The target is small ribosomal subunit protein bS16 from Blochmanniella floridana: MVRIRLARGGCKKSPFYYIVVTDSRNSRDGRFIERIGFFNPVELDIKKRLRVNLDRVRYWLSNGAQPSDRVFVLIKWSKNVY

The starting binder is a nanobody: DVQLQESGGGSVQAGGSLTLSCTASGLTFRNYFLGWYRQAPGKERELIATIFSDGSTYYKDSVQGRFIITRDNTGDNTKSTVTLQMNRLKPEDTAVYYCNTMSTRTLEDTWGQGTRVTVSS

Modelled complex:
Amino acid sequence: MVRIRLARGGCKKSPFYYIVVTDSRNSRDGRFIERIGFFNPVELDIKKRLRVNLDRVRYWLSNGAQPSDRVFVLIKWSKNVY
Amino acid sequence: DVQLQESGGGSVQAGGSLTLSCTASGLTFRNYFLGWYRQAPGKERELIATIFSDGSTYYKDSVQGRFIITRDNTGDNTKSTVTLQMNRLKPEDTAVYYCNTMSTRTLEDTWGQGTRVTVSS
């Protein structure tokens, strides 16, 4: 099953997340199919805090990918605020 | 097509309560969450509460503990009613409140017409 999830990136004191497309069979390996955005929760500038490539999200949804609830919130924010 | 109808808005004194209701019809099986947004005069529309398909909820910090979102999935495969219980209302809660859903397959948003809430001090 293909999923769209947050993956921890950045350094140990500065949480930073990539928004990634993964195959659930390989998620423990840290492997992913594609990186489609990022979320930096500590960034003060709203325009730099969140980026989602909505065209790639739509592509993967049409191919049956399942976003996590956290990713859905970020998608919704990116459409309505950012 | 999905249609949303809100009700329950009105005027209330500070400290009072109101209950908003949103009836969603025409839902496809994969519309997984319903939410409430609000737009105060001169402000951007903001997400304040949502309920996900698994029953989990999200609340914006400014309403946490005062607002309660619930969903009634009685009966049928295409209808859902979502309720927002608003307690201990403050003048800053004055806004037009909108019901919203977004398809988990297409990302298409559907909005209600809005219901006005006015909180007098």
């Amino acid at each position: 099953m293909v999923r769209i999830r947050l993956a921890r990136g950045g350094c140990k004191k500065s949480p930073f997340y990539y928004i990634v497309v993964t195959d659930s069979r390989n998620s423990r390996d840290g492997r992913f199919i594609e990186r489609i955005g990022f979320f930096n929760p500590v960034e003060l500038d709203i325009k730099k805090r969140l980026r989602v490539n909505l065209d790639r999200v739509r592509y993967w949804l049409s191919n049956g990918a399942q976003p996590s609830d956290r990713v859905f919130v970020l998608i919704k924010w990116s459409k309505n605020v950012y | 097509d999905v249609q949303l109808q809100e009700s329950g808005g009105g005027s209330v004194q500070a400290g009072g309560s109101l209950t908003l209701s949103c009836t969603a019809s025409g839902l496809t099986f994969r519309n997984y969450f319903l939410g409430w947004y609000r737009q105060a005069p001169g402000k951007e529309r903001e997400l304040i509460a949502t309920i996900f398909s698994d029953g989990s909820t999200y609340y914006k910090d400014s309403v946490q503990g005062r607002f309660i979102i619930t969903r009634d999935n009685t009966g049928d495969n295409t209808k859902s009613t979502v309720t927002l219980q608003m307690n201990r209302l403050k003048p800053e809660d004055t806004a037009v409140y909108y019901c919203n859903t977004m398809s988990t397959r297409t990302l298409e948003d559907t909005w209600g017409q809005g219901t006005r809430v006015t909180v007098s001090s």

The site is mostly helical. It includes target residues R49, V57, R58 and L61, a loop from G64 to P67, a stretch from D69 to N80, and F39 on a strand. It offers nonpolar and aromatic side chains mixed with charged ones, most of them positive.

Nothing here is measured in a lab: every structure and every outcome is computed. Numbering runs sequentially along each chain, without an antibody scheme. Substitutions are always in the binder, and each trial is compared with the current lead. At first that is the starting design, which the prediction cannot place reliably on the target.

What do M102R and R105F, both in CDR3, do to the binder's affinity for the target? They lower it, by prediction. One adds a positive charge and the other trades a positive charge for an aromatic ring. Neither design settles into a reliable pose, so contacts cannot explain the decline. The starting design stays in place.

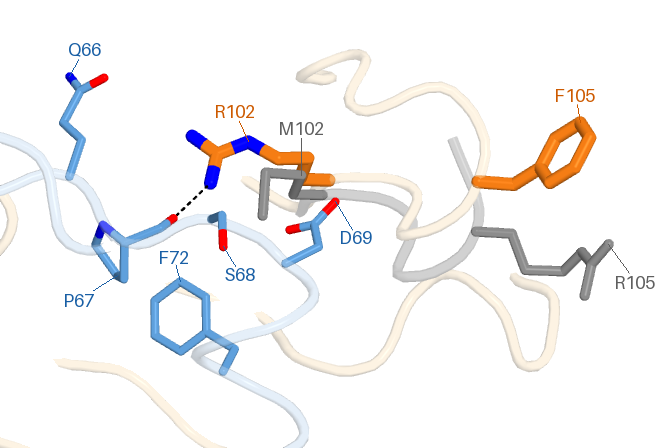
M102R and R105F near target Q66, P67, D69 and F72, with the old binder laid onto the new pose, old side chains gray, new ones orange and target residues blue. Dashes in these pictures mark polar contacts in a single prediction; the description keeps to bonds found in a majority of the models.

Does F52G, in CDR2, compromise recognition of the target? No, predicted recognition improves, and this variant becomes the current lead. The glycine makes no lasting contact with the target, and there is no dependable earlier pose to compare. Removing the ring may let the loop bend or approach more closely, but that is an inference.

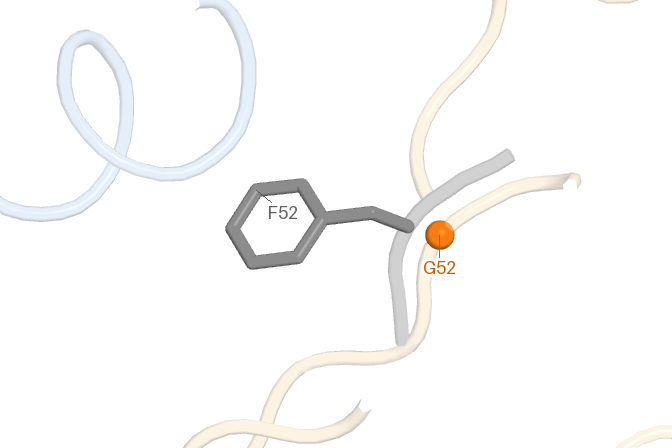
F52G, with the old binder laid onto the new pose and no target residue near enough to draw.

Could you say whether Y58M in CDR2, with T104I in CDR3, is a favourable change for binding? Yes, strongly favourable in the prediction, and both are carried forward. Binder Y58 lies against target V73 and W77, whereas the flexible methionine reaches F39, L74 and W77. Isoleucine at 104 keeps the threonine's contact with target F72 and adds P67. Better nonpolar fit plausibly outweighs the loss of a salt bridge from binder D109 to target K79, though the credit cannot be divided between the two substitutions.

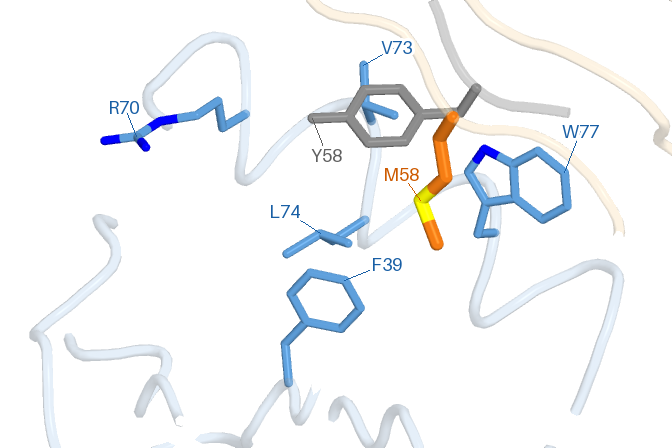
Y58M among target F39, R70, V73, L74 and W77.

How does a variant with S53R and M58Y in CDR2 and R105Y in CDR3 bind, compared with the current lead? It is predicted to bind more weakly. Binder position 53 exchanges a hydrogen bond to target D69 for packing and a salt bridge, and D109 regains target K79. Position 105 only grazes target L61 either way. The restored tyrosine at 58 gives up target F39 and L74 for V73, which may cost more than the new charge pairs return.

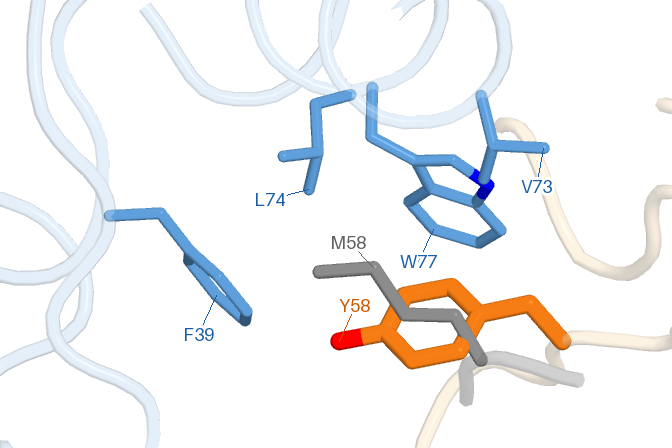
M58Y beside target F39, V73, L74 and W77.

Would the binder bind better or worse after G52L and M58Y, both in CDR2? Much worse, according to the model. The leucine rests on target D69 and V73, where glycine hardly touches. The tyrosine meets V73 and hydrogen-bonds to target R70, but the methionine's contacts are gone. Binder T50 also loses target W77, and framework residue L47 loses N80. The added bulk may shift this whole face of the binder.

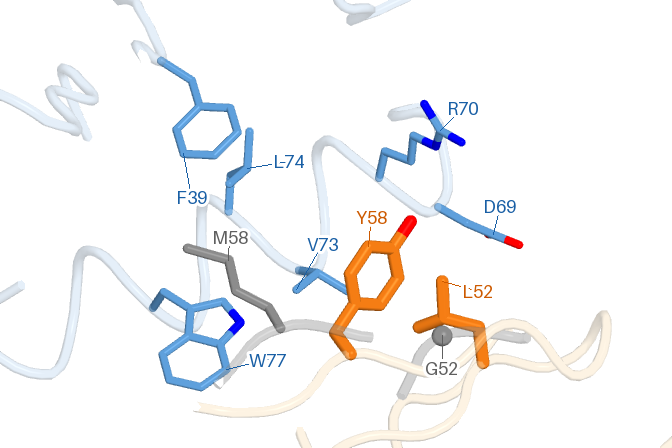
G52L and M58Y with target F39, D69, R70, V73, L74 and W77.

Does M58Y, joined by M102D and L107G in CDR3, do anything to binding at all? Yes, it greatly weakens predicted binding, and no reliable pose remains. In the current lead, binder M102 lies on target F72 and K76, while L107 covers target R58, L61 and I75 and forms a backbone hydrogen bond to K79. Short aspartate and glycine probably cannot cover those surfaces, but with M58 also replaced, no single substitution can be blamed.

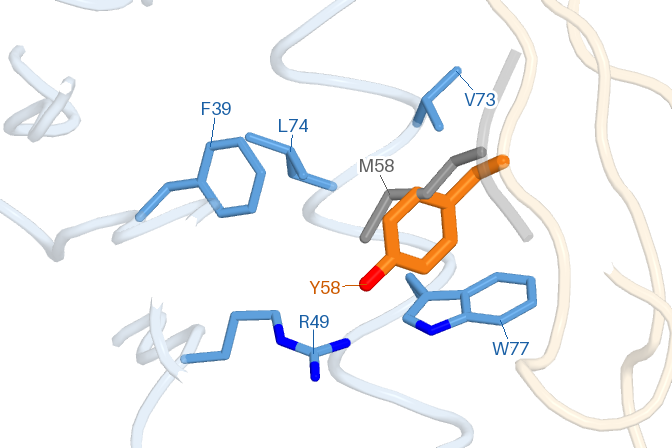
M58Y near target F39, R49, V73, L74 and W77.

What do Y32L in CDR1, M58Y and R105T do to affinity? They lower it sharply in the prediction. Binder positions 32 and 105 make only glancing contacts before and after. The tyrosine at 58 touches just target V73, and hydrogen bonds from binder T50 to target W77 and from binder S53 to target D69 disappear. Every return to tyrosine has abandoned target F39 and L74 or lost the pose, which points to methionine as the better fit, although other substitutions always come with it.

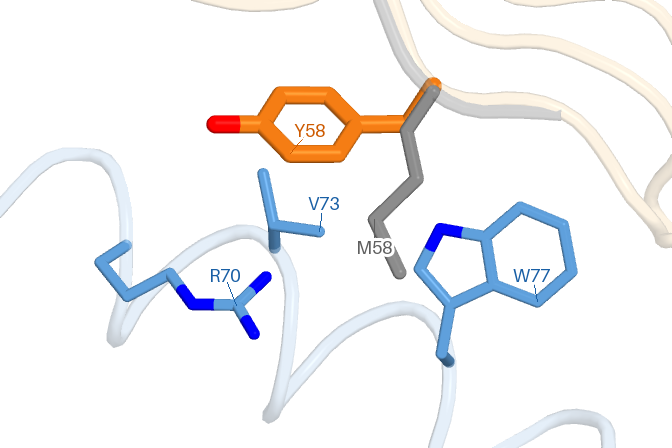
M58Y near target R70, V73 and W77, with the old binder laid onto the new pose.

Do T50F in CDR2 and M102E in CDR3 compromise recognition? Yes, predicted recognition is badly compromised, and the binder can no longer be placed with confidence. In the current lead, T50 both hydrogen-bonds to and rests on target W77. Phenylalanine cannot make that bond and needs more room, while glutamate brings a charge beside target F72. This trial cannot say which matters more.

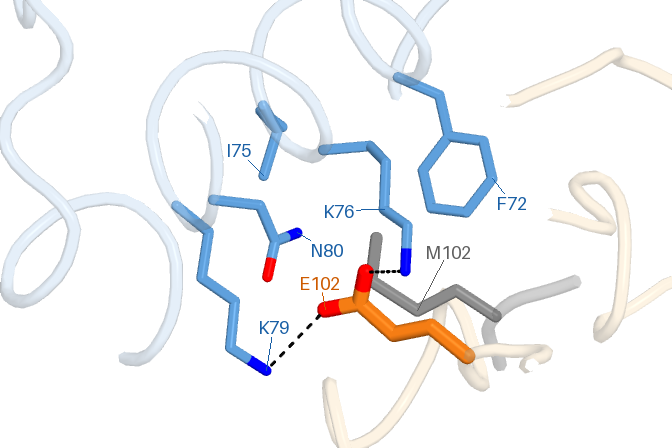
M102E near target F72, I75, K76, K79 and N80.

Is the combination of Y32L, Y59I in CDR2 and D109Q in CDR3 favourable for binding? No, it is computed to be very unfavourable. Binder positions 32 and 59 have little contact to lose. D109, however, forms a salt bridge with target K76, which neutral glutamine merely brushes. Binder Y37 and F33 lose their hold on that lysine too, though T50 picks up a contact. The likeliest cause is disruption of the group around K76.

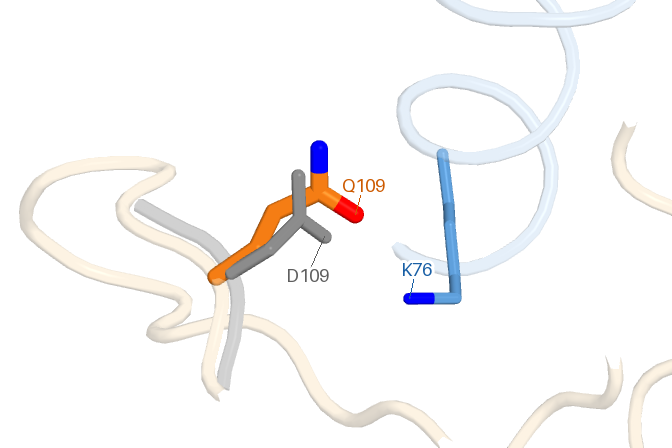
D109Q beside target K76.

How does a variant with D54N in CDR2, L107H and D109E compare with the current lead? It is expected to bind far more weakly, and has no dependable pose. Asparagine should relieve the repulsion between binder D54 and target D69, but any benefit is hidden. Polar histidine may suit the patch at target L61 and I75 less well than leucine, and the longer acid at 109 may meet target K76 differently.

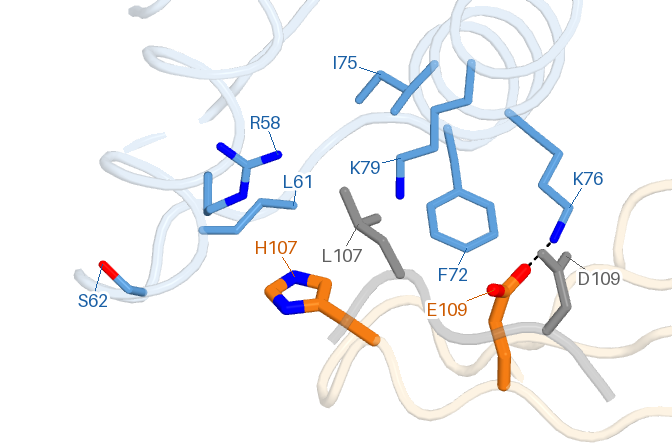
L107H and D109E near target R58, L61, F72, I75, K76 and K79.

Would binding be better or worse after F29S in CDR1 together with T50F? Much worse, the prediction suggests, with the pose again unresolved. Binder F29 has no consistent target contact, though it could support its own loop. T50 does have one, with target W77, and its replacement is common to this trial and an earlier loss of pose, so it is the stronger suspect.

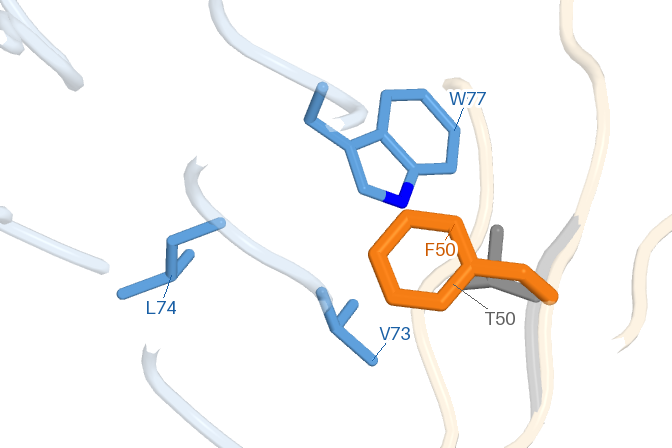
T50F near target V73, L74 and W77, with the variant laid onto the earlier design's pose.

Do D54R and Y59P, both in CDR2, do anything to binding? Yes, they weaken it in the model. Arginine removes the like-charge pairing with target D69 and lies against it, and binder residues 53 to 56 all gain backbone hydrogen bonds to that aspartate. Position 59 still only skims target W77. These contacts do not explain the decline, though proline may strain the binder's backbone.

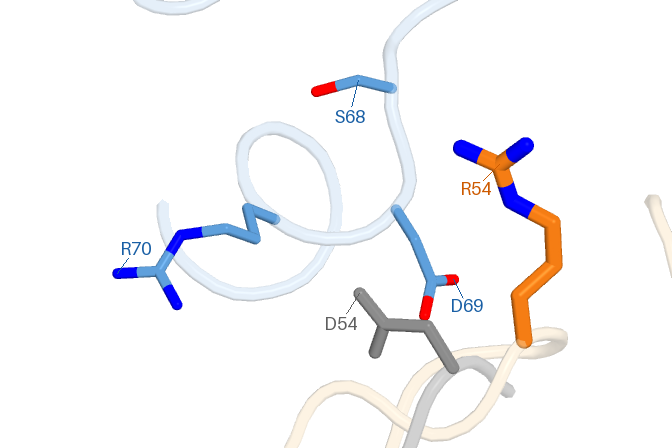
D54R beside target S68, D69 and R70.

What does D109E alone do to affinity? It lowers predicted affinity. Aspartate pairs with target K76, and the longer glutamate reaches both K76 and K79. The contacts give no reason for the loss, but they show that an extra salt bridge need not make a better design.

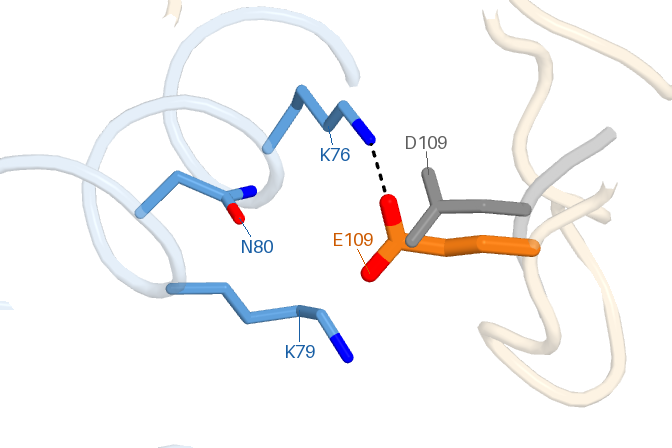
D109E with target K76, K79 and N80.

Does M102E by itself compromise recognition? Yes, modelled recognition suffers. Glutamate keeps the methionine's packing on target F72 and K76 and adds salt bridges to K76 and K79. Binder Y32 gains contacts too, but S53 loses its hydrogen bond to target D69 and L107 loses target R58. In these surroundings, the new charge pairs may come at the price of fit elsewhere.

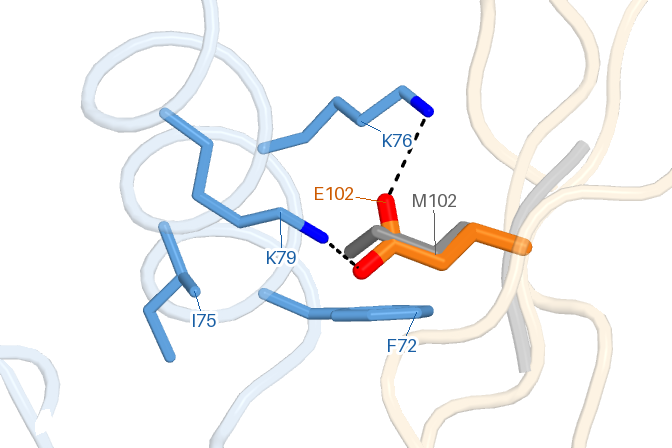
M102E with target F72, I75, K76 and K79.

Is T50F on its own a favourable change for binding? No, it is predicted to be strongly unfavourable. The threonine's hydrogen bond and packing with target W77 give way to a contact with V73. Binder L47 comes off target N80, and M58 comes off F39. With its present neighbours, the ring seems unable to fit without displacing other parts of the interface.

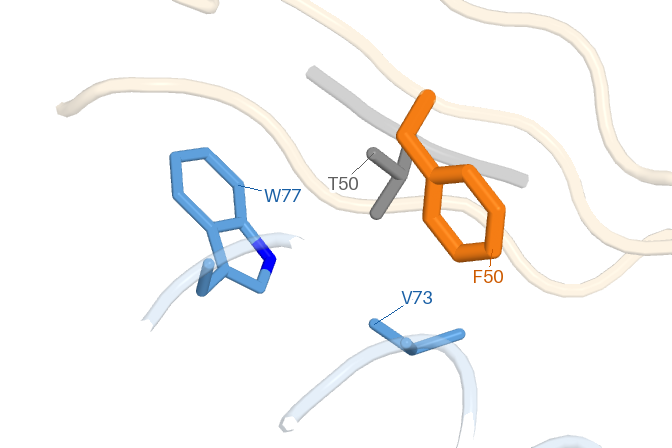
T50F beside target V73 and W77.

How does the R105N and L107I variant bind, relative to the current lead? More weakly, by prediction. Binder position 105 remains marginal. Isoleucine at 107 keeps target R58, I75 and the backbone hydrogen bond to K79, but no longer covers L61. Leucine, which branches farther from the backbone, may fill this patch better, although the change at 105 could contribute.

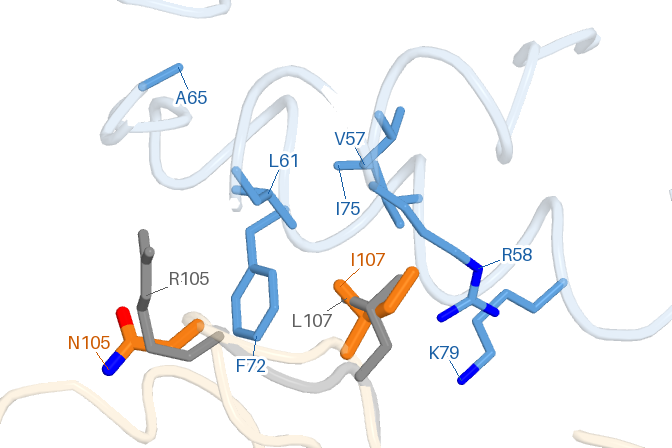
R105N and L107I near target V57, R58, L61, A65, I75 and K79.

Would the binder bind better or worse with F33G in CDR1, T50F and M102E together? Better, in the prediction, and this becomes the current lead. Binder F33 lies on target F72, V73 and K76. With glycine there, F50 takes over those same residues instead of the threonine's contact with W77. E102 keeps its packing and bridges to target K76 and K79, while binder S53 and D54 now hydrogen-bond to target D69 through the backbone.

T50F and M102E each fare worse alone, and much worse as a pair, so F33G is what turns that pair into a gain. It probably vacates the space the new ring needs. Whether F33G would help alone is untested.

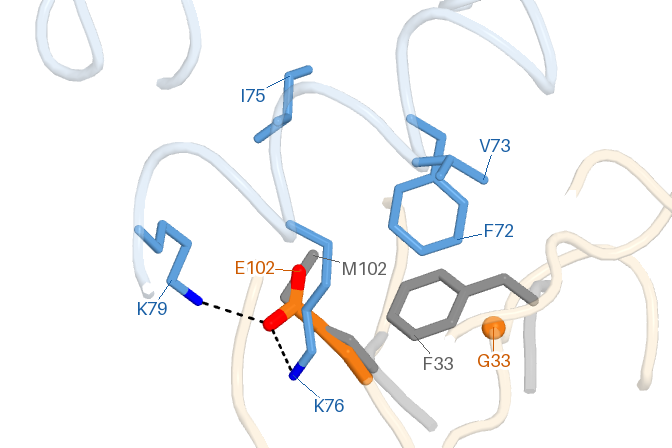
F33G and M102E near target F72, V73, I75, K76 and K79.

Do T28I and L34M, both in CDR1, do anything to binding at all? Not really, the predicted effect is neutral. Neither position holds a contact with the target before or after. The salt bridge from binder D109 to target K79 drops out at no evident cost, and the current lead is kept.

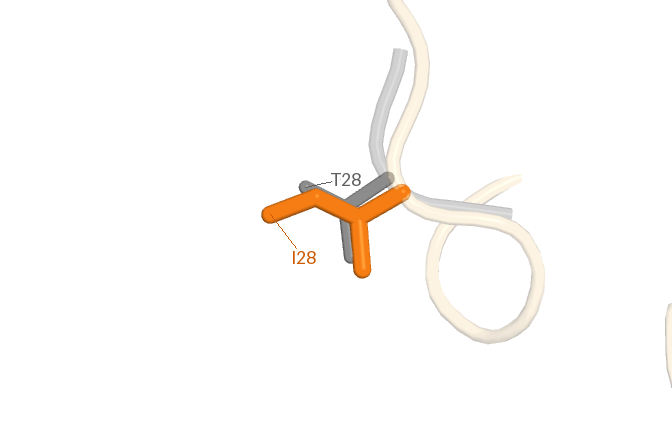
T28I, with no target residue near enough to draw.

The best design overall carries F33G, T50F, F52G, Y58M, M102E and T104I. It has a confidently modelled interface and is predicted to bind far better than the starting design.

Its sequence is: DVQLQESGGGSVQAGGSLTLSCTASGLTFRNYGLGWYRQAPGKERELIAFIGSDGSTMYKDSVQGRFIITRDNTGDNTKSTVTLQMNRLKPEDTAVYYCNTESIRTLEDTWGQGTRVTVSS

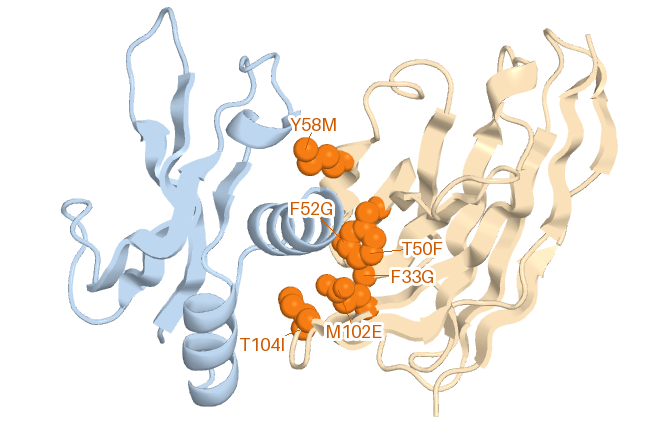
The whole final complex, with the target pale blue, the binder pale orange and side chains that differ from the start as orange spheres.

For this target, the predictions favor well-fitted nonpolar side chains along the helical face. Binder position 58 suits a flexible methionine reaching target F39, L74 and W77. Isoleucine at 104 covers target P67 and F72, and leucine at 107 covers R58, L61 and I75. Target F72, V73 and K76 appear to have room for one aromatic ring, supplied from binder position 33 or from 50, with phenylalanine at 50 favored only alongside glycine at 33.

Polar contacts surround this packing. Target K76 is met by binder Y37, N100, E102 and D109, and the two acids also reach K79. Binder residues 53 to 56 hold target D69 through backbone hydrogen bonds, next to a favored glycine at 52. The framework contributes too, with L47 on target K76, W77 and N80, and D61 paired with target R49.

The predictions argue against crowding positions 33 and 50 with two rings and against lengthening D109. Less certainly, since these come in combinations, they discourage bulk at 52, tyrosine at 58, replacing L107 and neutralizing D109. Added salt bridges do not reliably help, and a substitution that is unfavourable alone can be part of a better design once a neighbour changes.